Designing an antibody against MoaD

The target is the bacterial molybdenum cofactor biosynthesis protein MoaD.

Target sequence: MEIKVRLFATLREGRGKELMISLDDHPTTQMIIDQLNIKKEDVAILLINGRDGALDRVLEKTDVVSLFPPVGGG

Starting antibody Fv, heavy and light chains: VH: QVQLQESGPGLVKPSETLSLTCTVSGGSIEFNVWSWIRQPPGKGLEWIGYIYSTGKTKYNPSLKSRVTISVDTAKNQFSLNLNSVTAADTAVYYCARVGYFLQGDRIYIAWLEVWGQGTPVTVSS VL: DIVMTQSPLSLPVTPGEPASMSCRSSQSLVNSDGTSLLDWYLQKPGQSPQLLIYLASNRASGVSDRFSGSGSGTNFTLKISRVEAEDVGVYYCMQSRKLPFTFGPGTKVDIK

Predicted structure:
């Protein structure tokens, strides 16, 4: 199953803006960050289809995961 | 519905450390930004700082030398420590979830979206 | 720090009539994409503050359409089209354009 992943800011370095990630059955965002060698602590905001997401939510092939590192406030 | 509840001692002696905890319910603390705000009696609001669930912090420079905000994702809580308190630190302390928005390729940390009920803290001998 | 001012500091109102209050900042609150990072909060007597308006003009979820925000840059206005008794409280503006986040001193709205 392939999942679309959008990366932002410093997470793009060495990886690109948008990726298709191939995963086995019952894919999760935790599996995606493991495969991309992204640490959980480097993800400040996680969105699944533009809404609050969770690392352990089982993804579907139409889902889009967006990962954001910490950014400044004002 | 995310809900926030402050807890901790209501009375703290001068020179000691004020310690408060905010418990998050109805949602996960992860992948969000959390803030502390205070309001001295009969006065306005002062932003203390915020923390990403990753542990990265930003503090009001007026308090930076004395303040620590931390997060415990396993307990779904974040906390405030304020060292060396004086009577000037007497206030109602609020926790809040910070809102954010995507514009272009950036996330902006902006409004204080959900507030706790507040917990009064008095600094007195 | 960005200094926020509000006027009037005290605003007596009559139910059913409109009300208006202003907030000014010492620096522009516009980000590079043209958005003004200014929010309004209402603190009703004995309650915590609640978000009313975010990003100058957007009503928060559940907020009556009697409330409207306007302005850009350094000058902002909050209007209530018809005041109701539950609108009593202190209205604060806050800027999130630069750290530290700073609040105005508040406009206290009371029934005459």
């Amino acid at each position: 199953m392939e999942i679309k992943v959008r990366l932002f800011a410093t997470l793009r370095e060495g990886r690109g803006k948008e990726l298709m990630i191939s995963l086995d059955d019952h894919p999760t965002t935790q599996m995606i960050i493991d495969q991309l060698n992204i640490k959980k602590e480097d993800v400040a905001i996680l969105l699944i289809n533009g809404r609050d997401g969770a690392l352990d939510r089982v993804l579907e092939k139409t889902d889009v995961v967006s990962l954001f590192p910490p950014v400044g406030g004002g | 519905q995310v809900q926030l509840q402050e807890s901790g001692p209501g009375l703290v002696k001068p020179s000691e450390t004020l310690s408060l905890t905010c418990t998050v319910s109805g949602g996960s603390i992860e992948f969000n930004v959390w803030s502390w705000i205070r309001q001295p009696p009969g006065k306005g609001l002062e932003w203390i700082g915020y923390i990403y669930s990753t542990g990265k912090t930003k503090y009001n420079p007026s308090l930076k030398s004395r303040v620590t905000i931390s997060v415990d994702t396993a307990k779904n809580q974040f906390s405030l420590n304020l060292n060396s308190v004086t009577a000037a630190d007497t206030a109602v302390y609020y926790c809040a979830r910070v809102g954010y928005f995507l514009q272009g390729d950036r996330i902006y940390i902006a409004w204080l979206e959900v507030w706790g009920q507040g917990t009064p803290v008095t600094v007195s001998s | 720090d960005i200094v926020m001012t509000q006027s009037p500091l005290s605003l007596p109102v009559t139910p059913g009539e409109p009300a208006s209050m202003s907030c000014r900042s010492s620096q522009s609150l516009v980000n590079s994409d043209g958005t003004s990072l200014l929010d309004w909060y209402l603190q009703k007597p004995g309650q915590s503050p609640q978000l009313l308006i975010y990003l100058a003009s957007n009503r928060a979820s559940g907020v009556s359409d009697r409330f409207s925000g306007s302005g850009s840059g350094t000058n902002f206005t909050l209007k209530i089209s018809r005041v109701e008794a539950e609108d009593v409280g202190v209205y604060y503006c806050m800027q999130s354009r630069k750290l530290p986040f700073t609040f105005g001193p508040g406009t206290k709205v009371d029934i005459k």

Every structure and every effect on binding here is computed, and none has been measured.

We begin with heavy Y52->L, T54->D and Y100->G, numbering sequentially along each chain. If the binder takes on these edits, its engagement with the target is predicted to be severely impaired. In the starting design, heavy Y52 in CDR-H2 rests against target A44 and V71 and hydrogen bonds to the V71 backbone. Heavy T54 also leans on A44, while heavy Y100 in CDR-H3 covers target I45 and hydrogen bonds to target D52. Leucine and glycine cannot make those side-chain bonds, and aspartate brings charge to a nonpolar contact. The variant cannot be placed reliably on the target, and any of the edits could be responsible.

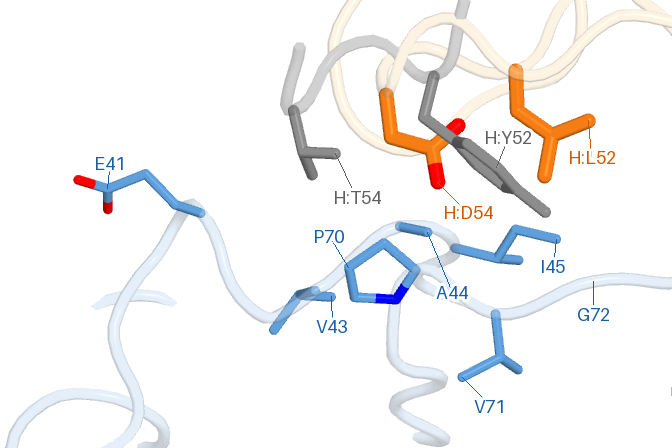
Heavy T54->D and Y52->L near target A44, I45, P70 and V71, with old side chains in gray, new ones in orange and target residues in blue. Here and below, any dashes link polar atoms that lie close in one sampled model; the discussion ignores those that don't recur across predictions.

Next come heavy F31->I, heavy Y100->K and light R97->S. Carrying these, the binder is expected to bind less well than the starting design. Heavy F31, in CDR-H1, spreads its ring over target V43, I45, L46 and L55, a hydrophobic patch that a branched isoleucine may cover less well. Heavy Y100 gives up its ring as well, whereas light R97 only grazes target G74. With no dependable model of the new complex, we cannot divide up the blame.

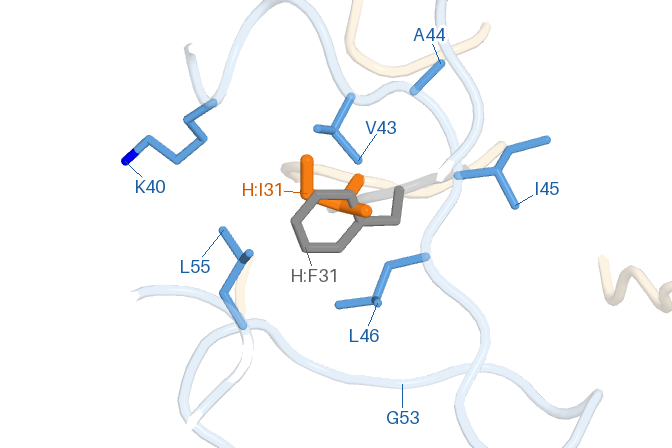
Heavy F31->I among target V43, I45, L46 and L55.

Now take heavy F31->M with light S96->A. In silico, this variant's affinity declines relative to the starting design. Methionine keeps position 31 hydrophobic but trades a rigid ring for a flexible chain. Light S96, in CDR-L3, hardly reaches target G74, so the heavy edit is the likelier cause. That remains an inference, since the edits come together and the variant's placement is uncertain.

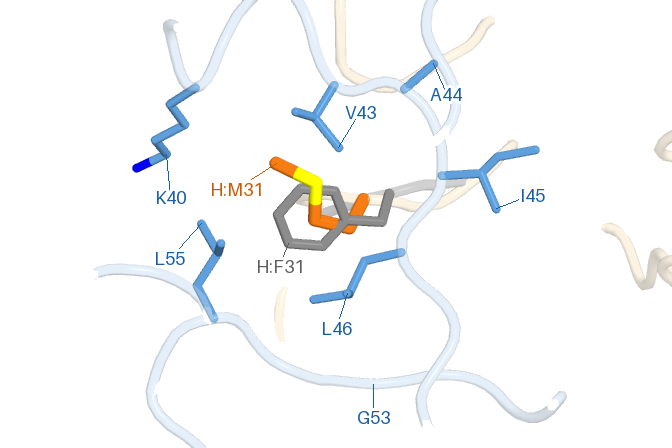
Heavy F31->M beside target V43, I45, L46 and L55.

When it comes to heavy I109->K on its own, predicted binding gets worse. This CDR-H3 isoleucine lies against target G73, in the run of glycines that ends the target chain. Glycine offers a close approach to bare backbone, which may suit a compact nonpolar side chain better than a long charged one. We have no trustworthy view of where the lysine goes.

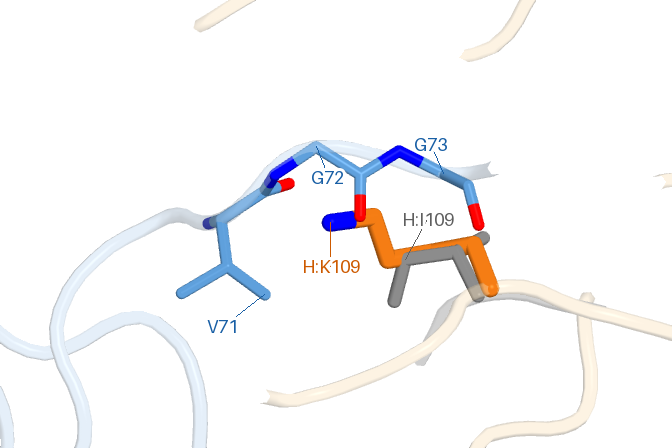
Heavy I109->K near target V71, G72 and G73, with the variant laid onto the earlier design's pose.

If the binder takes on heavy N32->L, its engagement with the target will likely be preserved. The asparagine, in CDR-H1, only brushes target A44. Leucine brushes A44 and also target D52, but has no polar group to offer that carboxylate. Little seems to be lost or gained, and we stay with the starting design.

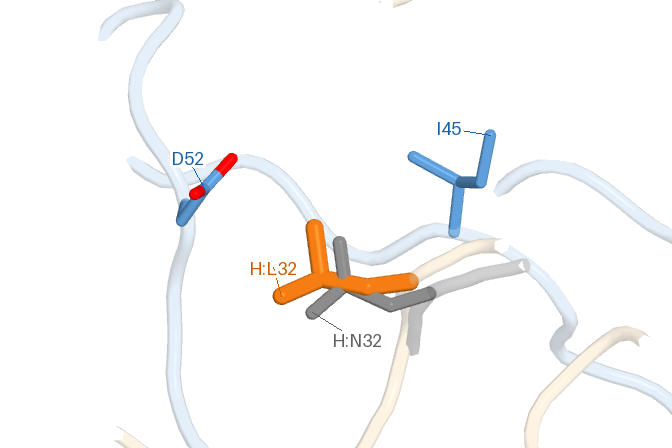
Heavy N32->L near target I45 and D52.

Carrying heavy F31->W and T54->F, the binder is predicted to be impaired relative to the starting design. Both edits add bulk where contact already exists, heavy 31 on the patch around target V43 and L46, and heavy 54 on target A44. Crowding is a plausible reason, but the modelled arrangement is too uncertain to show it.

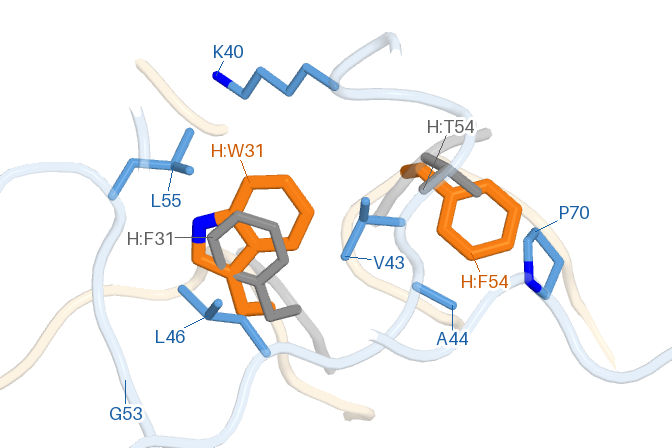
Heavy F31->W and T54->F near target V43, A44, L46, L55 and P70.

The next design pairs heavy N32->Q with heavy Y100->K. Its computed affinity improves over the starting design. Glutamine is a carbon longer than asparagine, and it now hydrogen bonds to target D52. The lysine at heavy 100 still lies against target I45, as its hydrocarbon stem allows, and replaces the tyrosine's hydrogen bond to D52 with a salt bridge. Both edits address the same acid, so we cannot credit either alone. Notice, too, that the earlier setback involving this lysine may have come from its companion edits. We carry both forward as the best design so far.

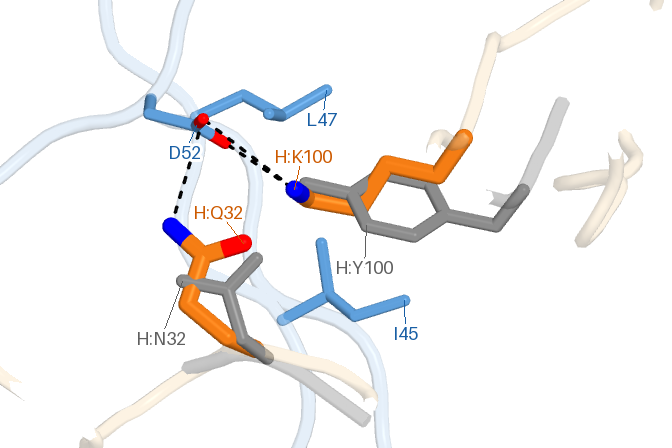
Heavy Y100->K and N32->Q around target I45, L47 and D52.

With heavy K100->Y and I109->K together, predicted binding gets much worse than in the best design so far. Restoring tyrosine removes the salt bridge to target D52. Heavy I109 makes only a glancing contact with target I45 at this stage, but we have already seen lysine do poorly there. Both edits may contribute, and no convincing bound arrangement emerges to separate them.

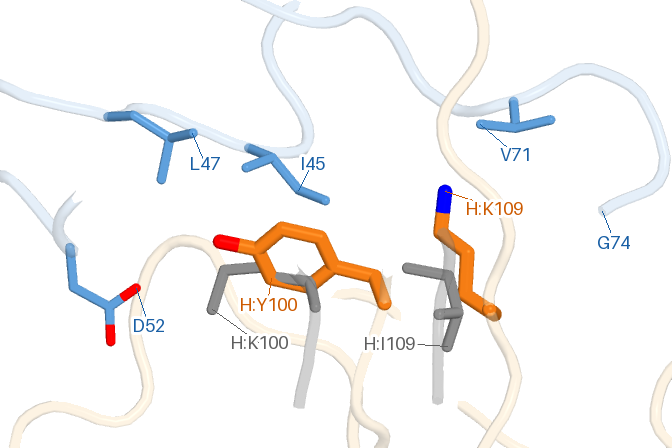
Heavy K100->Y and I109->K with target I45, L47, D52, V71 and G74.

If the binder takes on heavy K58->Y, its engagement with the target will likely be enhanced. The lysine, in CDR-H2, rests against target G73. Tyrosine lies along target V71 and G72 and hydrogen bonds to the V71 backbone. Nearby, heavy Y50 regains a hydrogen bond to the target G73 backbone, heavy Y52 meets target I45, and heavy I107 meets V71. A flat ring with a hydroxyl seems well suited to a tail that offers mostly backbone. This edit joins the best design so far.

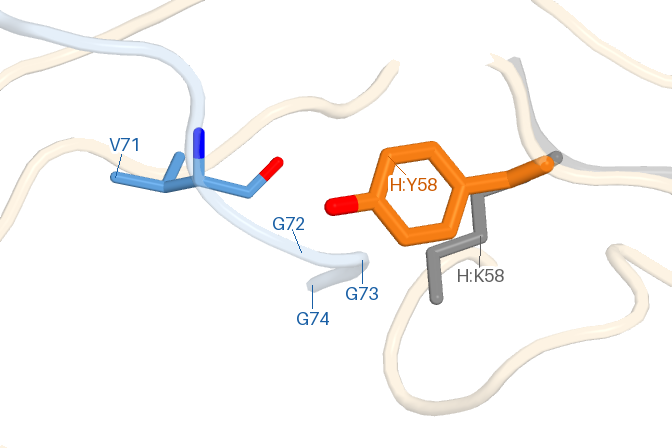
Heavy K58->Y along target V71, G72, G73 and G74.

Carrying heavy I107->L, the binder is about unchanged in predicted binding. This CDR-H3 isoleucine sits against target I45, F68 and V71. Leucine, equal in size but branched differently, keeps I45 and F68 and lets go of V71, while heavy Y108 loses its contact with target G74. Those losses apparently cost little here, but with nothing gained we keep isoleucine.

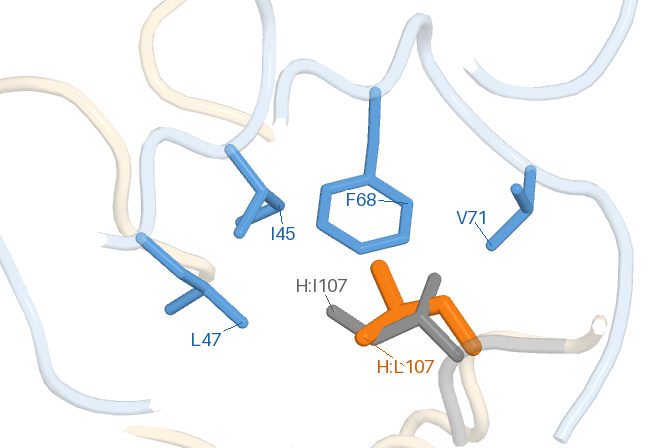
Heavy I107->L among target I45, L47, F68 and V71.

For heavy L102->S, computed affinity declines relative to the best design so far. The leucine, also in CDR-H3, nestles against target F8 and F68, aromatic residues on the target's strands. Serine is small and polar, and it merely skims target L47 and F68. The likely cost is leaving that greasy surface uncovered.

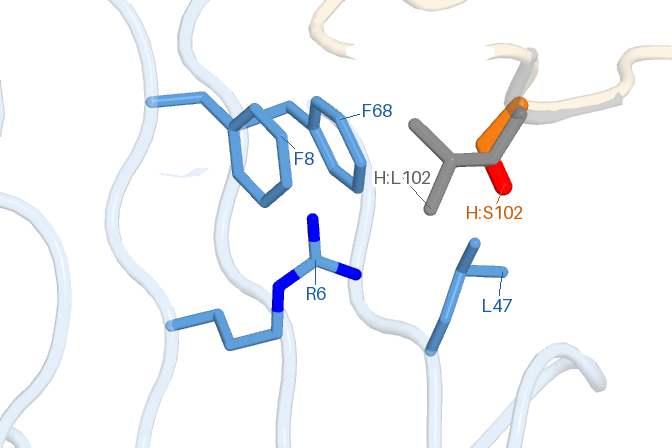
Heavy L102->S near target R6, F8, L47 and F68.

Now, when it comes to heavy F31->Y, modelled binding gets worse. In the best design so far, the phenylalanine contacts target K40, V43, L46 and L55. Tyrosine keeps the hydrophobic contacts but loses K40, and its hydroxyl makes no hydrogen bond to the target. An unpartnered polar group beside a nonpolar patch could explain the decline, though the contacts change only a little.

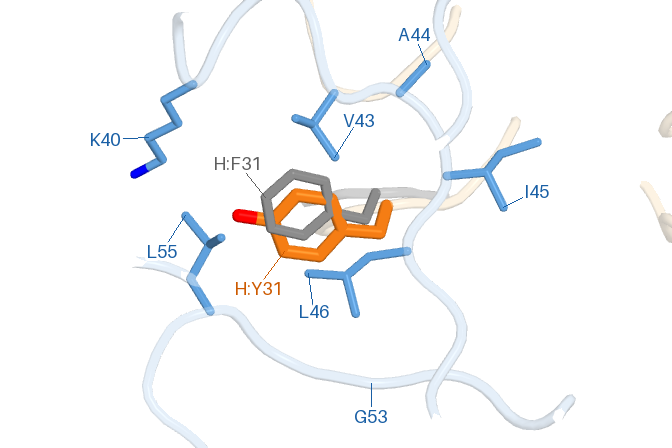
Heavy F31->Y beside target K40, V43, L46 and L55.

If the binder takes on heavy F31->L, heavy Q32->K and light K98->Q, its engagement will likely be enhanced over the best design so far. Leucine at heavy 31 holds target V43 and L46 but gives up K40 and L55. Lysine at heavy 32 lies against target D52 and turns the glutamine's hydrogen bond into a salt bridge, so the acid now has lysines from both CDR-H1 and CDR-H3. Light 98 has no lasting contact with the target before or after.

The target's tail is also held differently. Heavy Y58 hydrogen bonds to the target G72 backbone, and heavy I109 settles against target G74 with a backbone-to-backbone hydrogen bond. The new salt bridge is an appealing explanation, but nothing isolates it, and the leucine may be helpful or simply tolerated. All three edits go forward.

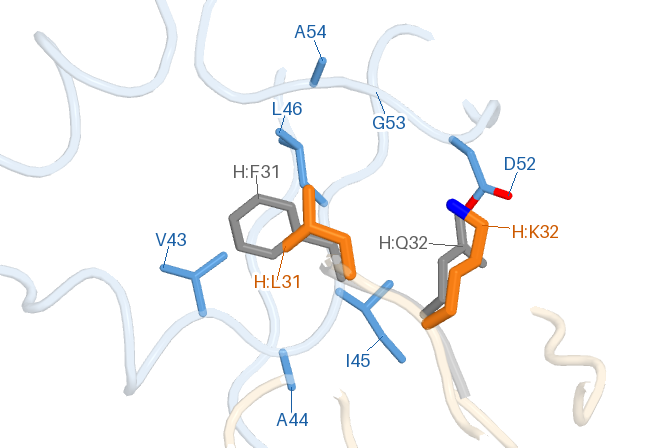
Heavy F31->L and Q32->K near target V43, I45, L46 and D52.

Carrying heavy I109->K in this setting, the binder is predicted to be greatly impaired against the best design so far. The isoleucine both touches target G74 and bonds to its backbone. Lysine has the same backbone atoms, but the variant no longer models in a reliable position. Presumably the side chain helps seat the loop so that this bond can form.

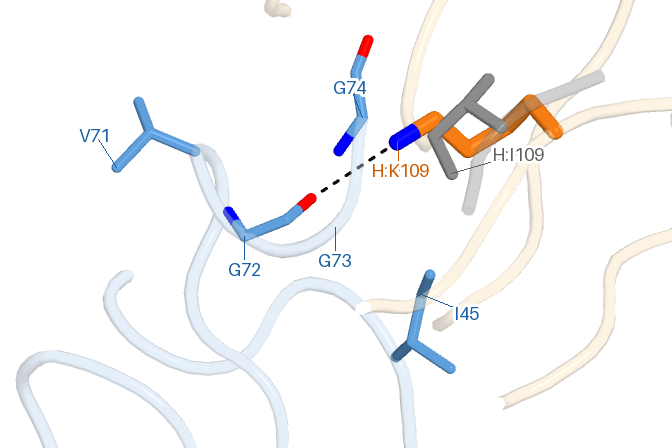
Heavy I109->K near target I45 and the tail from V71 to G74.

Next we combine heavy I107->L with I109->K. In silico, affinity falls far below the best design so far. Here we can see the contacts. Leucine stays on target I45 and F68, but the lysine scarcely reaches target G74, and the backbone hydrogen bond is gone. Heavy D105 gains a salt bridge to target R6, which evidently does not compensate. The lysine alone is enough for a predicted drop of this order.

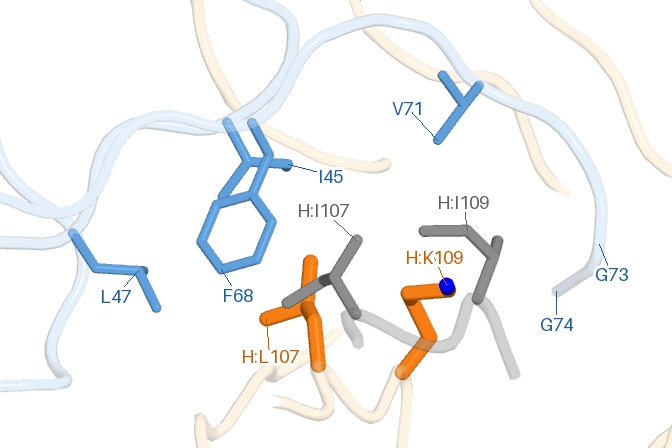
Heavy I107->L and I109->K with target I45, F68, V71, G73 and G74.

As for heavy I107->L by itself, predicted binding gets worse than in the best design so far. Both side chains contact target I45 and F68, so the difference appears elsewhere. Heavy I109 loses its contact and backbone bond with target G74, and light F101 loses G74 too. This edit was neutral earlier, when it also loosened a contact with G74. It probably costs more now because more of the interface depends on that residue.

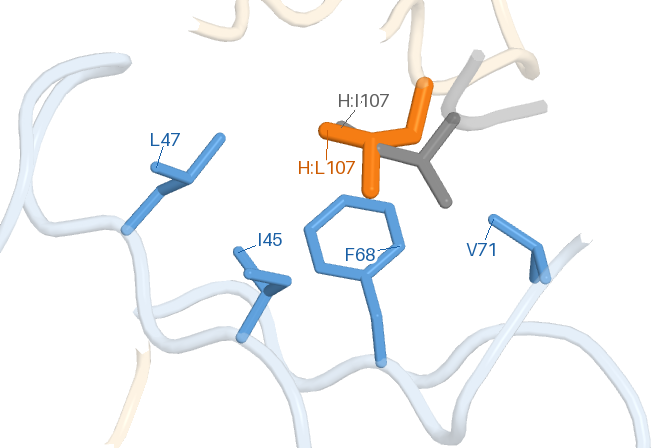
Heavy I107->L beside target I45, L47, F68 and V71.

If the binder takes on heavy Y108->N, its engagement with the target will likely be severely impaired. This CDR-H3 tyrosine lies against target G74, which the smaller asparagine hardly meets. Heavy I109 also loses its contact and hydrogen bond with G74, and heavy L102 comes away from target F8. The spread of these losses suggests that the ring supports the shape of the whole loop.

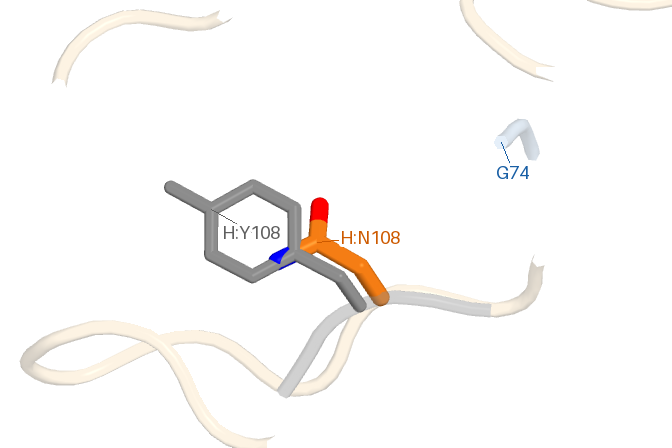
Heavy Y108->N next to target G74.

The best design overall carries heavy F31->L, N32->K, K58->Y and Y100->K, plus light K98->Q. It is predicted to bind far better than the starting design, and its interface is modelled with confidence.

Final sequences: VH: QVQLQESGPGLVKPSETLSLTCTVSGGSIELKVWSWIRQPPGKGLEWIGYIYSTGKTYYNPSLKSRVTISVDTAKNQFSLNLNSVTAADTAVYYCARVGKFLQGDRIYIAWLEVWGQGTPVTVSS VL: DIVMTQSPLSLPVTPGEPASMSCRSSQSLVNSDGTSLLDWYLQKPGQSPQLLIYLASNRASGVSDRFSGSGSGTNFTLKISRVEAEDVGVYYCMQSRQLPFTFGPGTKVDIK

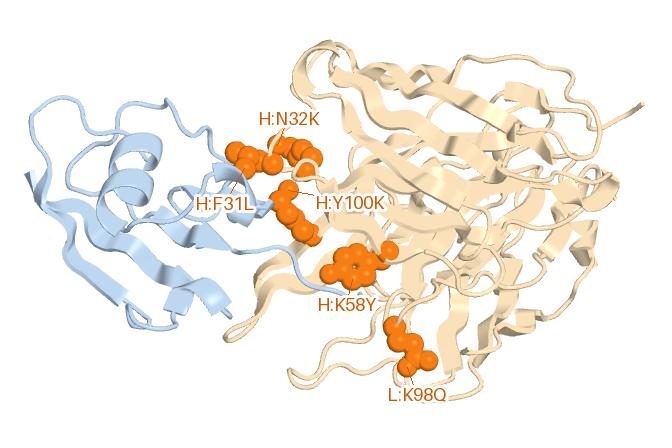
The whole final complex, with the target in pale blue, the binder in pale orange and the side chains that differ from the start as orange spheres.

So what does this target want? The predictions favor positive charge around target D52, supplied by lysines at heavy 32 and 100, with the latter also covering target I45. Heavy D105 provides a complementary acid for target R12. They favor nonpolar side chains over the target's strands, with heavy L102 on F8, L47 and F68, and heavy I107 on I45 and F68. Leucine or phenylalanine at heavy 31 suits target V43 and L46.

Along the target's tail, the predictions favor tyrosines at heavy 50, 52 and 58, hydrogen bonding to the backbone from V71 to G73. Heavy Y108, heavy I109 and light F101 gather around target G74, with light L99 against G73. The edits to avoid are lysine at heavy 109, small polar residues at heavy 102 or 108, and tyrosine at heavy 31. Even leucine for isoleucine at heavy 107 is disfavored once the end of the tail is closely held.